Editing a nanobody against an Actinomycetes SH3 domain-containing protein

The target is an SH3 domain-containing protein from Actinomycetes: MKALWKKSAAAITLGAALSAAAAAAPAQAAVPKLSSTIKLCSSFPHNGYGGAVSYSDRASKCAQVYTDTTLNVRTGPGSGYSYAGYTLRAGQVYEFDCWTYGESVDGDNIWLKVYTAGGSRWVTDRYVYTGPNVTSIIGRC

The starting nanobody, numbered sequentially along its chain: QVQLVESGGALVQPGGSLRLSCAASGFTVSLVIMRWYRQAPGKEREWVAGMTPGEGETSYEDSVKGRFTISRDDARNTVYLQMNSLKPEDTAVYYCNVRLDGEYWGQGTQVTVSS

Predicted starting complex, target first:
Amino acid sequence: MKALWKKSAAAITLGAALSAAAAAAPAQAAVPKLSSTIKLCSSFPHNGYGGAVSYSDRASKCAQVYTDTTLNVRTGPGSGYSYAGYTLRAGQVYEFDCWTYGESVDGDNIWLKVYTAGGSRWVTDRYVYTGPNVTSIIGRC
Amino acid sequence: QVQLVESGGALVQPGGSLRLSCAASGFTVSLVIMRWYRQAPGKEREWVAGMTPGEGETSYEDSVKGRFTISRDDARNTVYLQMNSLKPEDTAVYYCNVRLDGEYWGQGTQVTVSS
């Protein structure tokens, strides 16, 4: 959280700790949408995660998680599978290895195997900017 | 040449601690996802912990959360697994792992937790 406040020379008081007003800051500012589709990881700006822009695997495909959604990671392709203990961050770019059919989420039954710091795990396609051609751009598991 | 070398495995009593090391060469550990896995006799290799590039966000398998800590020394190009409150079920060969142009594994280091 960023606190937005203006420092003023008139606000200096001897011997008192000044509390900055806790203002809602967009420290987390609107996360920009980078792409509507899954594509080569090397075509994304480096954002410190996902491996694509820092590495030699030039065939890897990456996509951005929706900018307003934290995405639960599952041990299989459906919400009936256990939660894997972590989430994908809103607006972050991740590497996706393959797709499969699973539980339909809001009309989308595609599930993606994601490469993360966690074990091999799954997320619904519904909240990833993969575009209409994901099943032809990455292979089926 | 990519190489991962694990060390620090030992025989310890339940409740004990160990620190495993993974010395890496041929790539920079702070620029990639680094992971620890383990394999108990007769079982599939399972994920234990992982660490993201850069600032190094960490993730842990549920059974080790709060007991194990993954960390990194960028100057030594080395990843660690601090294992506390060890239990007999932690007995396994521990491997570090990286994905680059393929999957790379070390030879592993044996951890045995027994009286």

All structures and outcomes here are computed, not measured, with each edit judged by comparing predicted interfaces.

The first candidate, L100P in the binder's CDR3, ranks far worse than the starting design. L100 rests against the target's Y55, whereas with proline the model cannot settle on a placement for the binder. Proline restricts the backbone and has no amide hydrogen to donate, so it may disturb the shape of the loop. The starting sequence remains the working design.

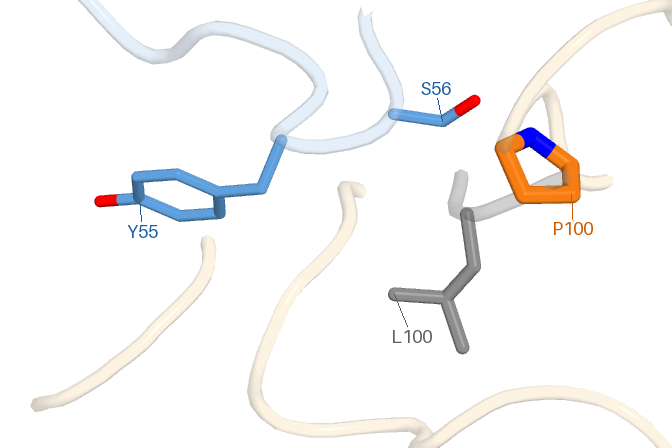
L100P beside target Y55 and S56, with the old side chain in gray, the new one in orange and target residues in blue. Dashes in these pictures mark polar contacts in a single prediction; the discussion ignores those that don't recur across predictions.

I33L+G50S, in CDR1 and CDR2, is predicted to impair binding severely and is dropped. Binder I33 lies against the target's Y115, T116 and A117, while G50 just grazes A117. After the edits there is no reliable arrangement to inspect. Either the reshaped side chain at 33 or the added one at 50 could be responsible, and this pair alone cannot tell us which.

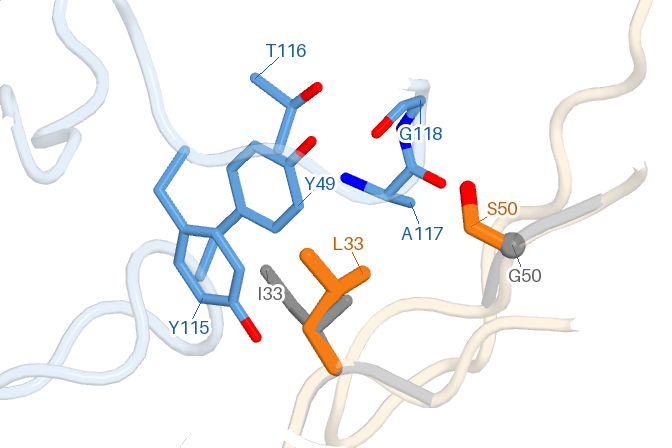
I33L+G50S overlaid on the earlier pose, with target Y49, Y115, T116, A117 and G118.

With R99V in CDR3, the nanobody is much less likely to bind, by the model. Arginine forms salt bridges with the target's E95 and D97 and leans on its Y115. Valine is short and uncharged, and the predicted complex becomes uncertain. A long, positive side chain seems to be what suits this acidic patch, and R99 stays.

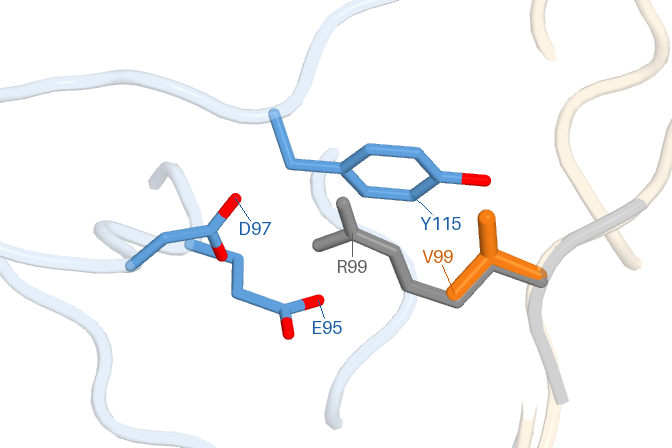
R99V overlaid on the earlier pose, with target E95, D97 and Y115.

G50N ranks far worse and is discarded. Glycine makes only glancing contact with target A117, yet asparagine leaves the model without a dependable docking position. Glycine may matter for the room it leaves, since having no side chain lets the target approach closely. That makes G50S a plausible culprit in the earlier pair.

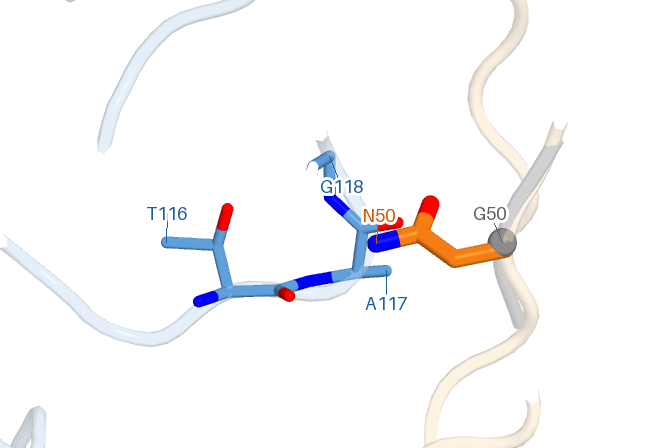
G50N overlaid on the earlier pose, with target T116, A117 and G118.

D101S, in CDR3, is predicted to improve binding. The aspartate brushes target S56, and the serine brushes target D57, so the contacts explain little. One possibility is that removing a negative charge near D57 relieves repulsion. The edit joins the working design.

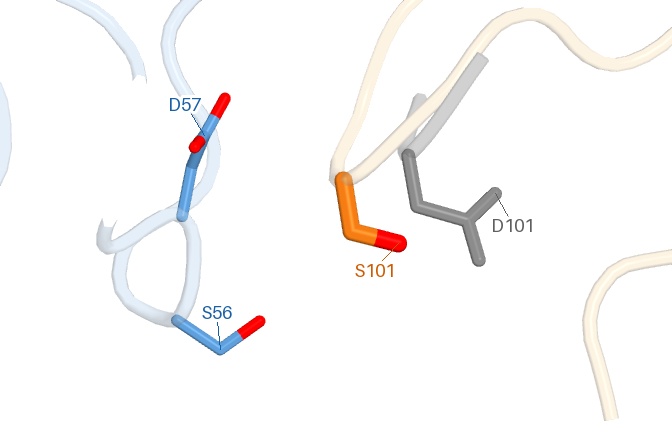
D101S with target S56 and D57.

R35K, in CDR1, ranks better and is carried forward. Arginine lies against target Y115 and hydrogen-bonds to the backbone of T116 and G118. Lysine preserves those hydrogen bonds but rests against A117 instead. Both residues can donate to backbone carbonyls, and the slimmer tip of lysine may fit this stretch of target loop more easily.

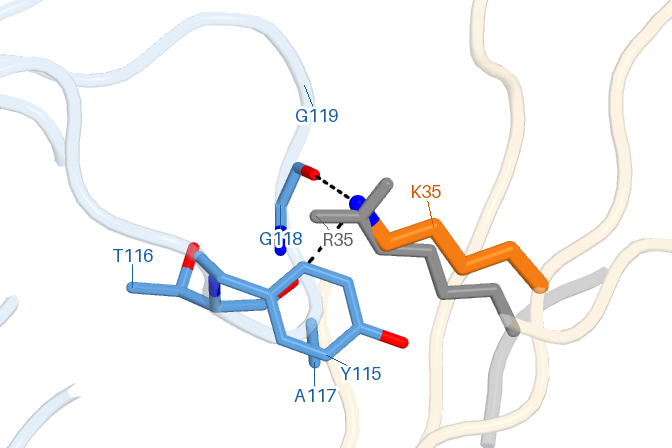
R35K with target Y115, T116, A117, G118 and G119.

The candidate I33L+S59D is more likely to bind, by the model, and both edits enter the working design. Leucine at 33 covers the same target residues as isoleucine now does: A52, Y115, T116 and A117. In CDR2, S59 only sits against target A117, but D59 also meets Y86 and G118, hydrogen-bonds to Y86 and forms a salt bridge with R121. Binder K35 gains contact with target Y115 as well. A carboxylate is a natural partner for a tyrosine hydroxyl and an arginine, although neither edit is tested alone, so the gain belongs to the pair. Leucine is evidently tolerated here, which adds to the suspicion on G50S.

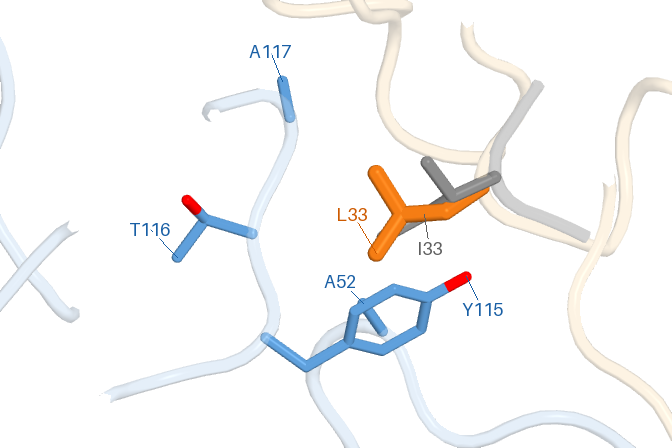
I33L with target A52, Y115, T116 and A117.

For K35P+G50L the prediction is a large impairment of binding, and the working design is unchanged. Binder K35 lies along target Y115 and A117 and hydrogen-bonds to the backbone of T116 and G118, while G50 now has its own backbone hydrogen bond with that of A117. The edited binder finds no convincing placement. Proline cannot supply lysine's hydrogen bonds, and leucine probably crowds a close approach, so either edit could suffice.

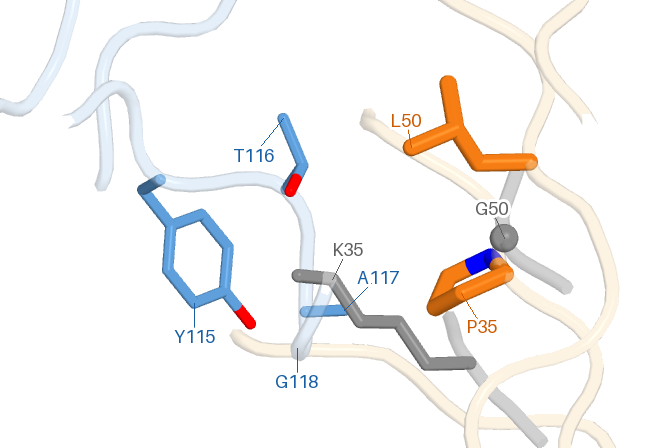
K35P+G50L with target Y115, T116, A117 and G118.

E57P, in CDR2, ranks better and is adopted. The glutamate had a salt bridge with target R89 in the starting design, but in the working design it merely skims A117. Proline instead settles against target Y86. Its ring offers a compact nonpolar surface suited to an aromatic neighbor, and it may also steady the loop. The backbone restriction that appears harmful at binder position 100 can thus be acceptable elsewhere.

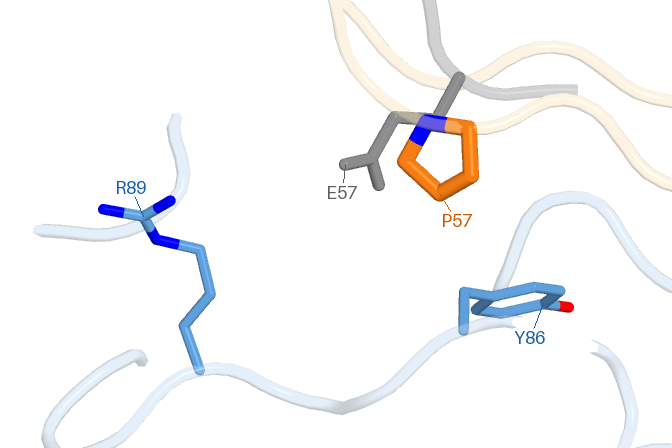
E57P with target Y86 and R89.

G50M makes the binder far less likely to bind, by the model, so glycine is retained. The backbone hydrogen bond between binder G50 and target A117 gives way to a complex the model cannot define. With polar asparagine and flexible, nonpolar methionine each ranking so poorly as single edits, lack of space is the simplest inference.

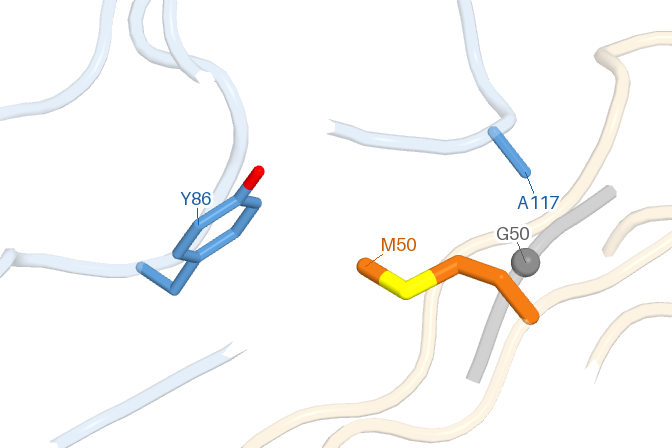
G50M with target Y86 and A117.

T58I, in CDR2, ranks about level with the working design and is not taken up. Threonine lightly touches target Y86 and A117, and isoleucine touches only A117, just as lightly. Extra nonpolar surface probably has little to press against here.

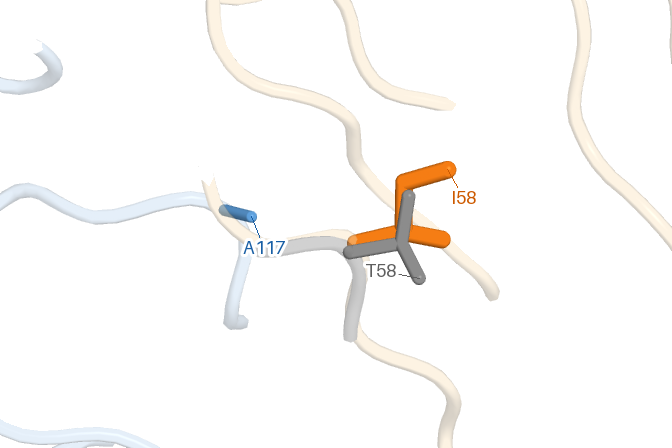
T58I with target A117.

Predicted binding is essentially unchanged by T52V, also in CDR2. Threonine, which began against target Y49, now rests on A117, and valine does the same. Binder V32 picks up contact with target Y55, without evident benefit. Threonine and valine are similar in shape, so the hydroxyl appears dispensable. The working design keeps T52.

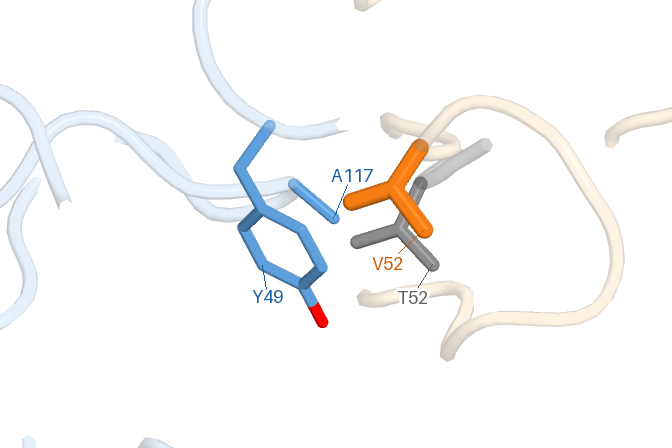
T52V with target Y49 and A117.

T58M leaves the ranking much as it was and is set aside. Methionine makes the same faint contacts with target Y86 and A117 as threonine. Together with the isoleucine result, this suggests a position at the margin of the interface, where a longer side chain adds little.

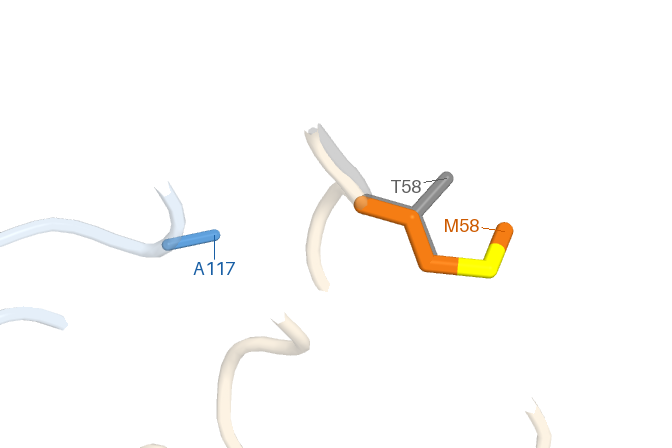
T58M with target A117.

With L31H in CDR1, the binder is about as likely to bind as before, by the model. L31 started with a backbone hydrogen bond to target S54 but no longer has any consistent partner, and histidine only grazes target Y55. Neither side chain seems close enough to matter, and leucine stays.

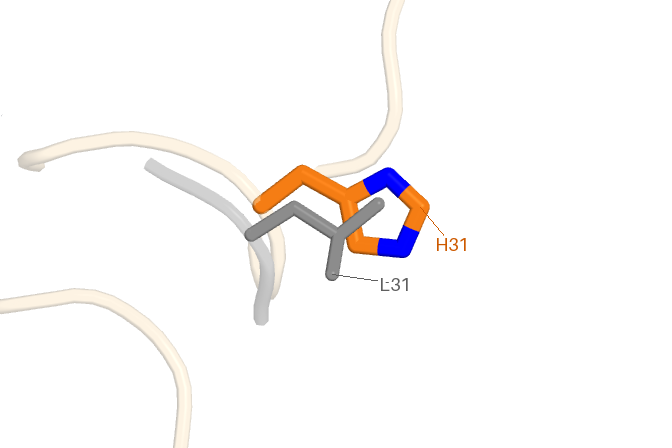
L31H, with no target residue near enough to be drawn.

L100I+S101N, in CDR3, has no clear effect on predicted binding and is not kept. In the working design, L100 hydrogen-bonds through its backbone to that of target S56 and D57, whereas I100 only brushes S56. Binder N101 retains serine's light contact with target S56 and D57 and extends it to R58. The contacts do not explain why losing the hydrogen bonds costs so little. The two edits could offset each other, or this loop may accept modest changes more readily than a proline.

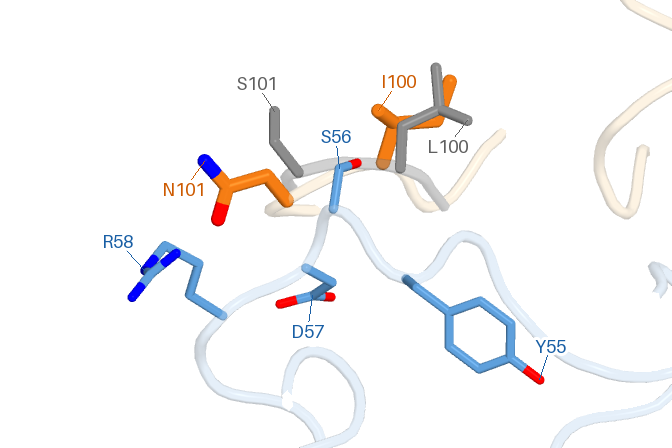
L100I+S101N with target Y55, S56, D57 and R58.

The best design overall carries I33L+R35K+E57P+S59D+D101S. It ranks far better than the start, and the model is confident in its interface.

Its sequence is: QVQLVESGGALVQPGGSLRLSCAASGFTVSLVLMKWYRQAPGKEREWVAGMTPGEGPTDYEDSVKGRFTISRDDARNTVYLQMNSLKPEDTAVYYCNVRLSGEYWGQGTQVTVSS

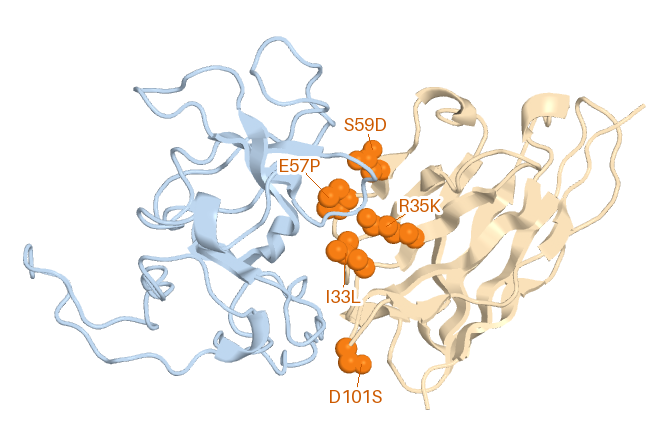
The whole final complex, with the target in pale blue, the binder in pale orange and side chains that differ from the start as orange spheres.

The predictions favor a binder that closely surrounds the target loop from Y115 to G119. On the binder, that means a nonpolar side chain at 33, a hydrogen-bond donor at 35 for the loop's backbone, with lysine preferred to arginine, and a compact residue such as threonine or valine at 52. Framework W47, never edited, lies over target A117, G118, G119 and R121 and hydrogen-bonds to the backbone of A117. Binder position 50 calls for glycine, which meets A117 backbone to backbone.

Around that core, the predictions favor complementary charges: binder R99 against target E95 and D97, and binder D59 against target R121 and Y86, though D59 is tested only together with L33. Binder P57 adds nonpolar contact with target Y86, and the unedited P53 rests on target A52. Near target S56 and D57, binder L100 provides backbone hydrogen bonds, and neutral serine is preferred to aspartate at 101. The edits tried at binder positions 31 and 58 make little difference.

By the model, the things to avoid are a side chain at binder position 50, a short uncharged replacement for R99 and proline at 100. Proline at 35 is also suspect, but it appears only alongside an edit at 50.